# Tuning a minibinder against a TRAM domain protein

The target is a TRAM domain-containing protein from Yersiniaceae, possibly just one domain of the full protein. Its binding site combines a loop near the start of the chain with neighboring strands.

Target sequence: MDEALFERALTLLTPAPQSGDRVLLVTVPTGTPPESHQLVVRITGLNAGHYVGEVVETDVIEPPAQPGKYRPGEEVIFLREHVQGRVG

The starting binder, a helical design of 89 residues: SLSKRQRIRTKLWANNVKEIVDEADITDDEKKELKDKVDEVVAADSFAPAAKTLKELADLVKKILTDEGLKDAKDNLLESIENGYNFLQ

Folding the sequences together gives this model.
């Protein structure tokens, strides 16, 4: 588990999201130059305190214009405290 | 002035704070009062006014969420306010 993949939310999402929910994640800026992504993820499951979800939509928050590191359909694993908000 | 990243994160922070407020067992008037103050934080253009408004929000949380049954919501809100303050600083 790469401890630096996602930014921790400033406010813990309450109530906790459930399977089927669409949530927002923000990736930690990485690379040279740094690149950060905003991901819309559909939660597909909960496994031992971790969420599993499928990327639905991506957007680059911080330039440069490089091919996206994340693509729709990719699976991501994250914690409740990584969830930045609900979508739709 | 606040960066694009700061504005995006503040708006996400605000939405999550409002959800905690909405779930709390307090009156509709008290919820509105708290949420209006949150909106003032989002509207701030720079750190100084945002910081001032965050302090006012913390005071308001302490004033409104006094019952023992509200302790978890109060603690979460105060922690969230501190996180917002430190993030924008």
């Amino acid at each position: 588990m790469d401890e630096a993949l996602f930014e921790r939310a400033l406010t813990l999402l309450t109530p906790a999201p459930q399977s089927g929910d669409r949530v927002l994640l923000v990736t930690v800026p990485t690379g040279t130059p740094p690149e950060s992504h905003q991901l819309v993820v559909r939660i597909t499951g909960l496994n031992a305190g971790h969420y599993v979800g499928e990327v639905v939509e991506t957007d680059v928050i911080e330039p440069p214009a490089q091919p996206g590191k994340y693509r729709p359909g990719e699976e991501v694993i994250f914690l409740r405290e990584h969830v930045q908000g609900r979508v739709g | 002035s606040l960066s694009k990243r700061q504005r995006i994160r503040t708006k996400l922070w605000a939405n999550n704070v409002k959800e905690i407020v909405d779930e709390a067992d307090i009156t509709d008037d008290e919820k509105k009062e708290l949420k209006d103050k949150v909106d003032e934080v989002v509207a701030a253009d720079s750190f100084a006014p945002a910081a001032k408004t965050l302090k006012e929000l913390a005071d308001l949380v302490k004033k409104i969420l006094t019952d023992e049954g509200l302790k978890d919501a109060k603690d979460n809100l105060l922690e969230s306010i501190e996180n917002g303050y430190n993030f924008l600083q």

All structures and binding changes here come from computation rather than measurement. Each step makes substitutions in the baseline, the best design so far, and only improvements carry forward.

## Step 1: R9K/S80A

The R9K/S80A variant is predicted to reduce affinity. In the baseline, binder Arg9 hydrogen-bonds to the target's Gln84 and Arg8 backbone, and binder Ser80 to target Thr11. The variant has no reliable pose, and neither substitution can be blamed alone.

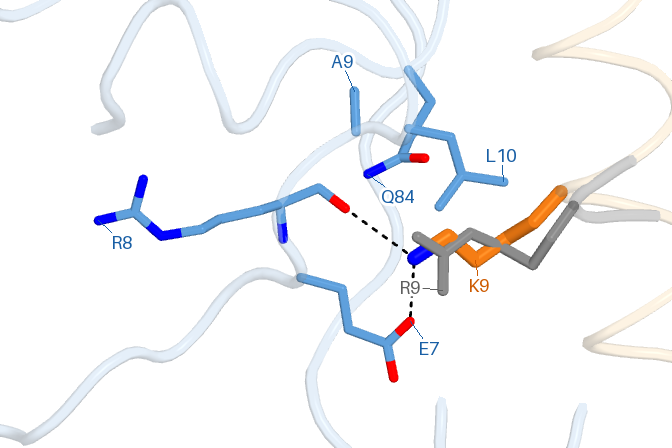
R9K near target Glu7, Arg8 and Gln84, with the old side chain gray, the new one orange and target residues blue. Dashes in these pictures mark polar contacts in a single prediction; the description keeps to bonds found in a majority of the models.

## Step 2: D29E/N76Y

The change is D29E/N76Y, and the predicted hold on the target is looser. Neither original binder residue makes a steady target contact, so the contacts leave this unexplained.

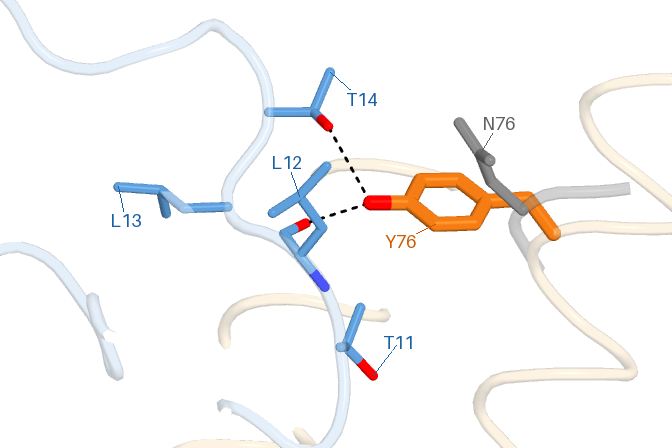
N76Y beside target Thr11 and Leu12.

## Step 3: R9K/L12A/T53V

If we introduce R9K/L12A/T53V, we see tighter predicted binding. Binder Lys9 keeps arginine's contacts with target Arg8 and Leu10, but trades the Gln84 hydrogen bond for a salt bridge to Glu7. The smaller Ala12 still meets target Gln84 but loses Leu24, while binder Val53 makes no steady contact.

Elsewhere, binder Lys4 gains packing against target Ile61, and binder Glu19 loses its salt bridge to target Arg86. The new charge pair may help, but the substitutions are not separated. All three carry forward.

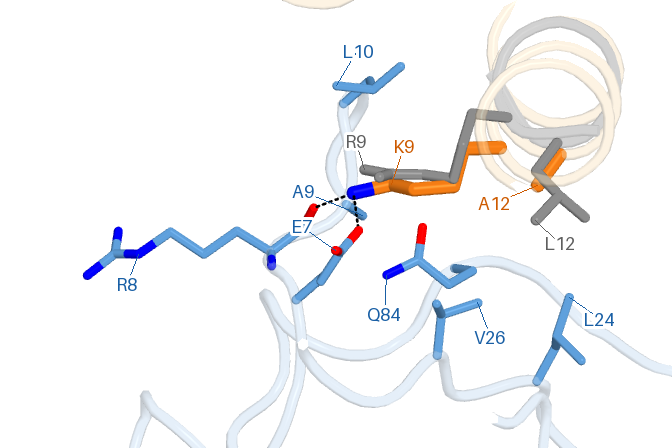
R9K and L12A with target Glu7, Leu10, Leu24 and Gln84.

## Step 4: F87W

F87W is computed to be an affinity-reducing substitution. Binder Phe87 rests against target Leu10. Tryptophan may be too bulky there, though there is no dependable structure to confirm it.

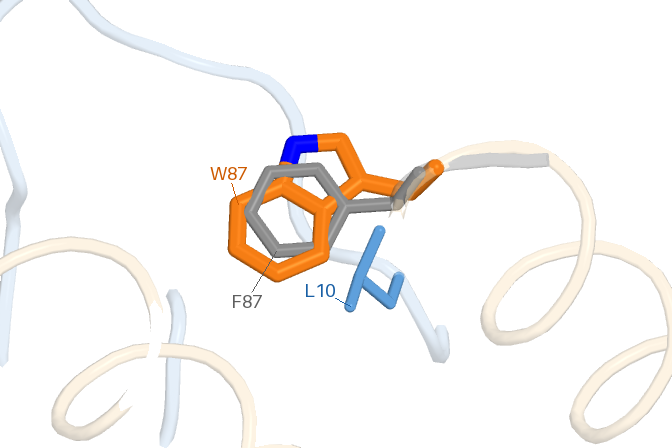
F87W beside target Leu10.

## Step 5: R5F/E23W/S80L

With R5F/E23W/S80L, the modelled hold is far looser. Phenylalanine cannot reproduce binder Arg5's salt bridge to target Glu7, nor leucine the hydrogen bond from binder Ser80 to target Thr11. Binder Glu23 has no steady contact to lose, and the variant's placement is uncertain.

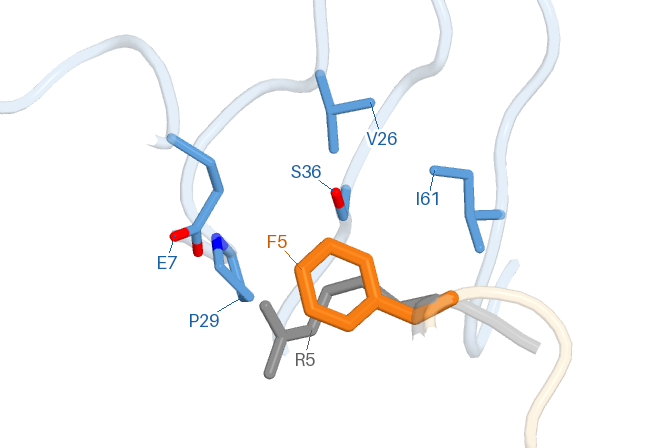
R5F near target Glu7 and Ile61.

## Step 6: F87I

Introduce F87I, and predicted binding is much looser, with no clear bound arrangement. Since both a larger ring and a branched side chain fare worse, phenylalanine's size and flat face seem to suit target Leu10.

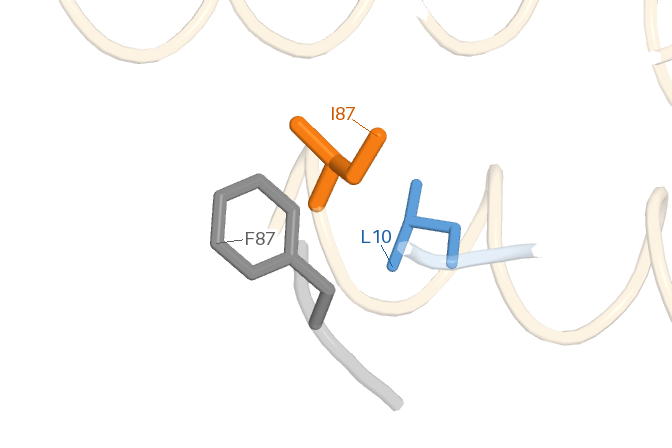
F87I beside target Leu10.

## Step 7: K4E/K9L/E19R

The K4E/K9L/E19R variant sharply reduces predicted affinity. It removes binder Lys9's charge, which pairs with target Glu7, and reverses the binder's charges near target Ile61 and Thr14. No convincing complex emerges, so a charge mismatch is only a plausible cause.

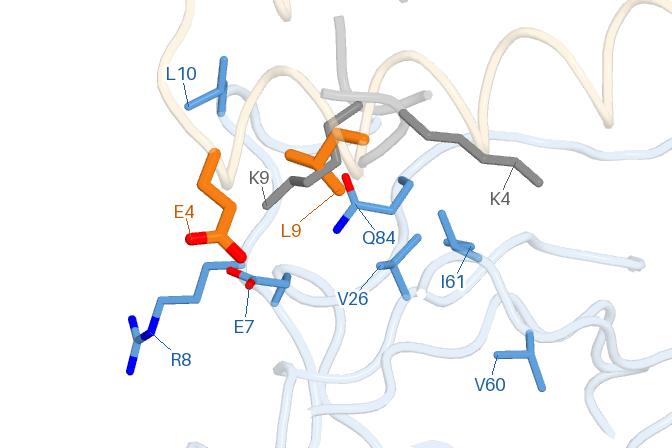
K9L and K4E with target Glu7, Leu10 and Ile61.

## Step 8: R5N/W13R/N16Q

The change is R5N/W13R/N16Q, and the expected hold is much looser. In the baseline, binder Arg5 pairs with target Glu7, Trp13 covers target Leu10, and Asn16 hydrogen-bonds to the target backbone at Thr11 and Gln84. Disturbing any of these could explain why the variant cannot be placed reliably.

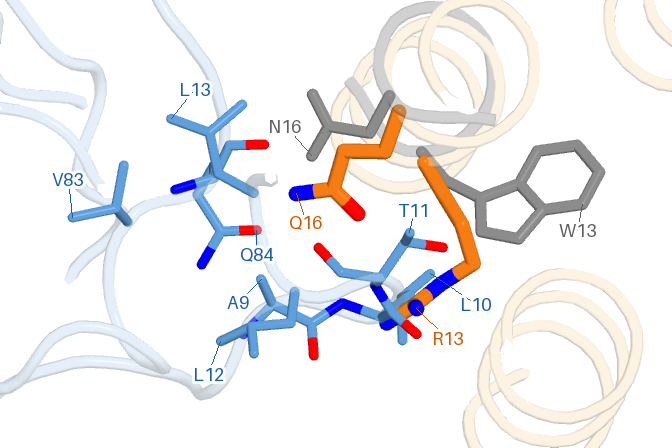
N16Q and W13R laid onto the earlier design's pose, near target Leu10, Thr11 and Gln84.

## Step 9: K4F/R5K/K9Q

If we introduce K4F/R5K/K9Q, we see far looser computed binding. The binder gives up two positive charges, including a partner of target Glu7, and shortens the other partner. Weaker electrostatic attraction is a likely factor, though the geometry is unresolved.

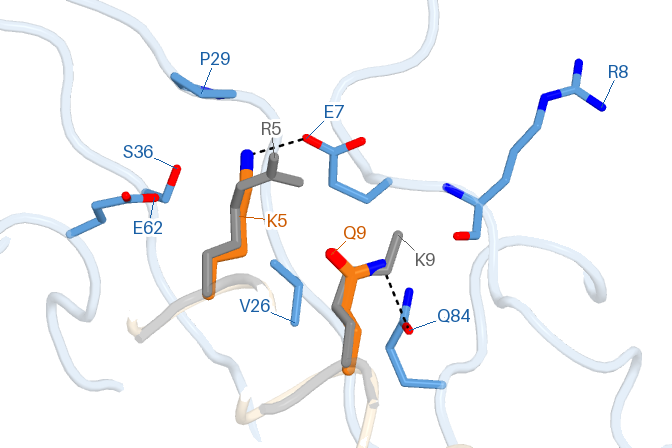
R5K and K9Q near target Glu7, Arg8 and Glu62.

## Step 10: G84L

G84L is predicted to enhance affinity. Binder position 84 only grazes target Leu10 before and after, so contacts do not explain the gain. Leucine favors helices more than glycine does and may steady the binder's fourth helix. It joins the baseline.

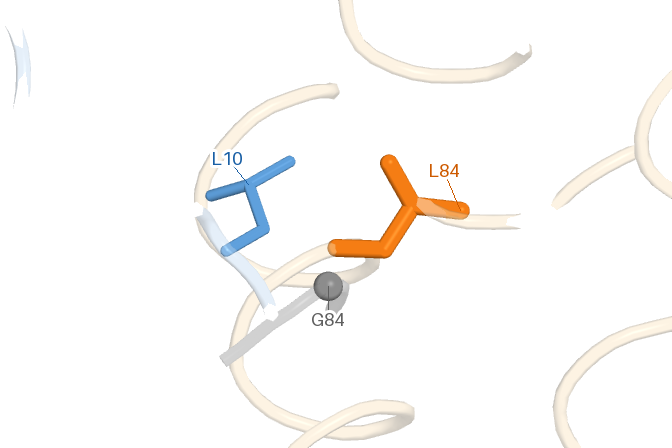
G84L beside target Leu10.

## Step 11: K9Y/E19H

With K9Y/E19H, the predicted hold is far looser and the pose uncertain. Binder Glu19 only brushes target Thr14 in this baseline, so the likelier cost is losing Lys9's salt bridge to target Glu7.

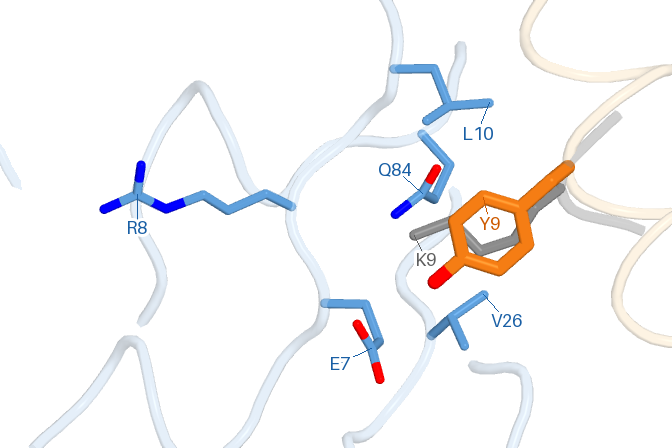
K9Y near target Glu7, Arg8 and Leu10.

## Step 12: R5L/I8W/A12G

Introducing R5L/I8W/A12G gives much looser modelled binding. Binder Arg5 loses the charge that pairs with target Glu7, Ile8 becomes a bulky ring beside target Ile61, and Ala12 loses its methyl group against target Gln84. Without a trustworthy structure, all three remain suspects.

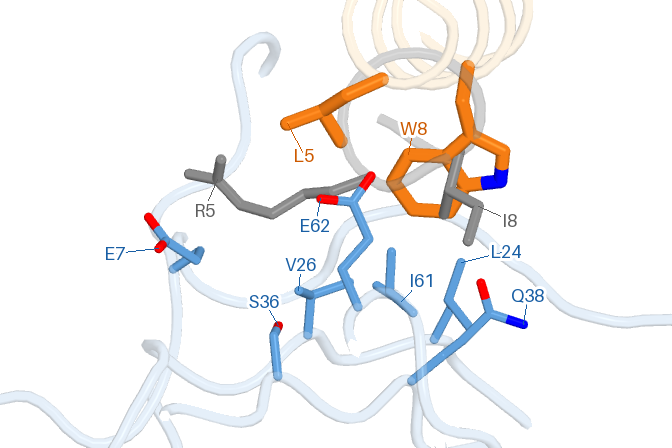
I8W and R5L with target Glu7, Ile61 and Glu62.

## Step 13: N76Y/S80A

The N76Y/S80A variant greatly enhances predicted affinity. Where asparagine makes no steady contact, binder Tyr76 lies against target Thr11 and hydrogen-bonds to the target's Leu12 backbone. Binder Ala80 gives up serine's hydrogen bond to Thr11.

Binder Asn16 shifts its bond from target Thr11's backbone to its side chain, Lys4 gains a bond to the target's Val60 backbone, and Glu19 again pairs with target Arg86. Both substitutions carry forward. Each appeared in a losing pair in step 1 or 2, suggesting that their value depends on each other or on the intervening changes.

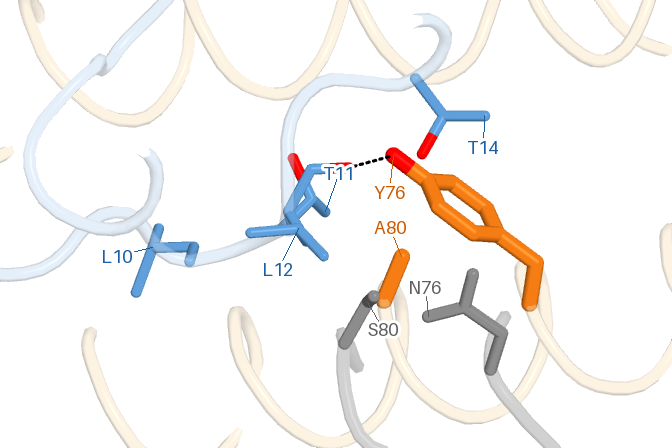
S80A and N76Y with target Leu10, Thr11 and Leu12.

## Step 14: I8L/K9Y/N16Q

The change is I8L/K9Y/N16Q, and the computed hold is far looser, with no settled pose. Tyrosine again removes a charged partner of target Glu7. Reshaping binder Ile8 against target Ile61, or lengthening Asn16 between target Thr11 and Gln84, may add to the cost.

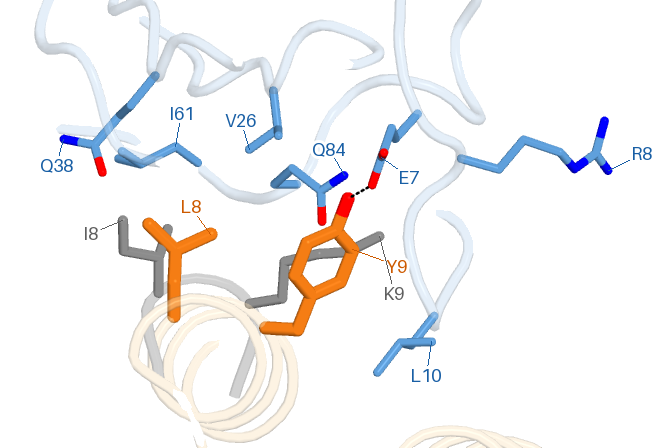
K9Y and I8L near target Glu7, Leu10 and Ile61.

## Step 15: R5K/Y76I

If we introduce R5K/Y76I, we see much looser predicted binding. Binder Lys5 keeps the salt bridge to target Glu7 and adds one to Glu62, but Ile76 loses tyrosine's contacts with target Thr11 and Leu12. Binder Asn16's bond to Thr11 and Ile20's packing against target Thr14 also disappear. This points toward the missing tyrosine without isolating it.

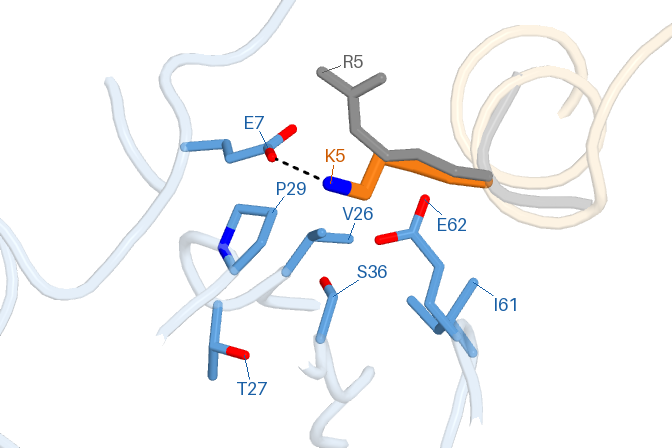
R5K near target Glu7, Ile61 and Glu62.

## Step 16: K9Q/N16L/N83Y

The K9Q/N16L/N83Y variant is expected to reduce affinity severely. All three original binder residues hydrogen-bond to the target backbone, at Arg8, Gln84 and Leu10 respectively. Such bonds need the right reach and polarity, which the replacements may lack, although their positions cannot be modelled confidently.

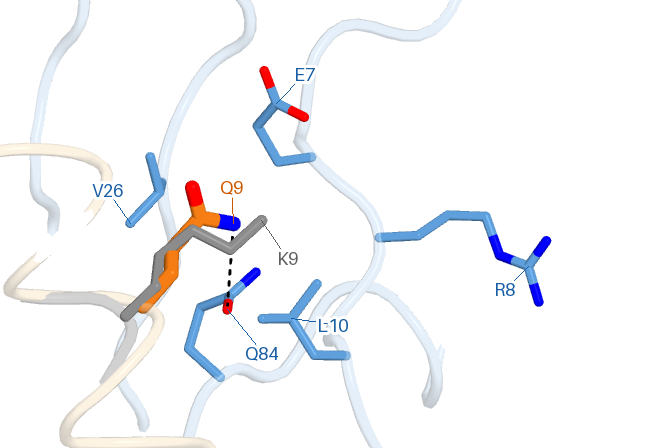
K9Q near target Glu7, Arg8 and Leu10.

## Step 17: E19D/Y76L

With E19D/Y76L, the modelled hold is much looser. Binder Asp19 keeps its charge but loses target Arg86, probably because it is shorter. Binder Leu76, like isoleucine, makes no steady contact, suggesting that hydrophobicity alone cannot replace tyrosine. Hydrogen bonds to target Val60 and Thr11 are lost too.

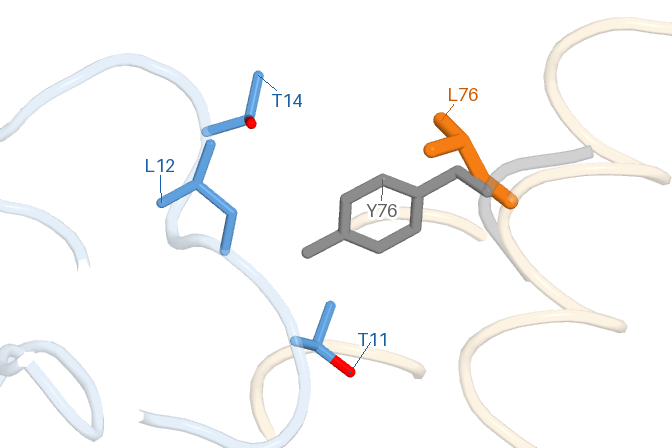
Y76L beside target Thr11, Leu12 and Thr14.

## Step 18: R5V/E19A/A80S

Introduce R5V/E19A/A80S, and predicted binding is far looser. Binder Val5 touches target Ile61 and Glu62 but cannot pair with Glu7, and binder Ala19 loses target Arg86. The restored Ser80 does not recover its bond to target Thr11. The missing salt bridges are a plausible cause.

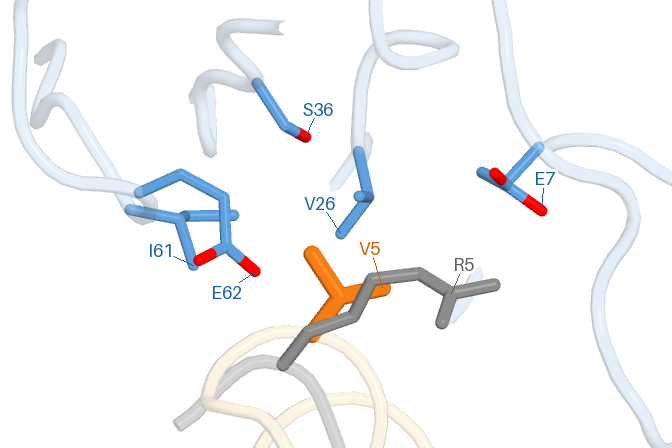
R5V near target Glu7, Ile61 and Glu62.

## The final design: R9K/L12A/T53V/N76Y/S80A/G84L

The best design is the baseline from step 13. It is predicted to bind far better than the start, with a confidently modelled interface.

Final sequence: SLSKRQRIKTKAWANNVKEIVDEADITDDEKKELKDKVDEVVAADSFAPAAKVLKELADLVKKILTDEGLKDAKDYLLEAIENLYNFLQ

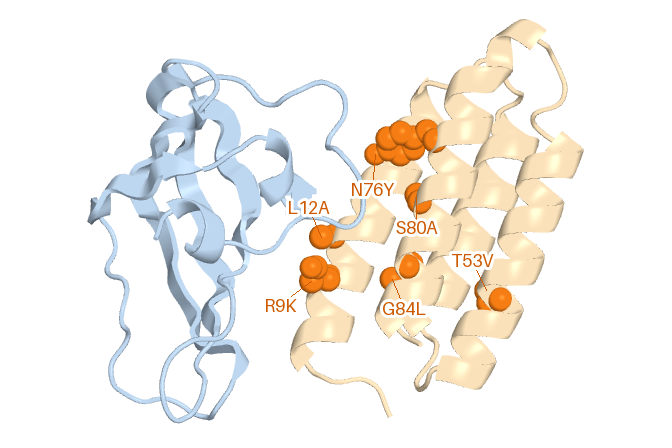
The final complex, with the target pale blue, the binder pale orange and side chains that differ from the start as orange spheres.

## What this target wants

On the binder's first helix, the predictions favor complementary charges: Arg5 and Lys9 for target Glu7, Lys4 for target Asp59, and Glu19 for target Arg86. Binder Ile8, Ala12 and Ile20 supply nonpolar packing against target Ile61, Gln84 and Thr14, respectively.

Around the target's loop, they favor enclosing Leu10 with the binder's hydrophobic Trp13, Leu84 and Phe87, while the short amides of binder Asn16 and Asn83 provide hydrogen bonds. Binder Tyr76, accompanied by a small Ala80, offers both a ring for target Thr11 and a hydrogen bond to the target's Leu12 backbone.

The predictions disfavor tryptophan or isoleucine at binder position 87. They also argue against removing the salt-bridging charges, replacing the interface asparagines or putting an aliphatic residue at position 76, though those lessons come from combined substitutions and are less certain.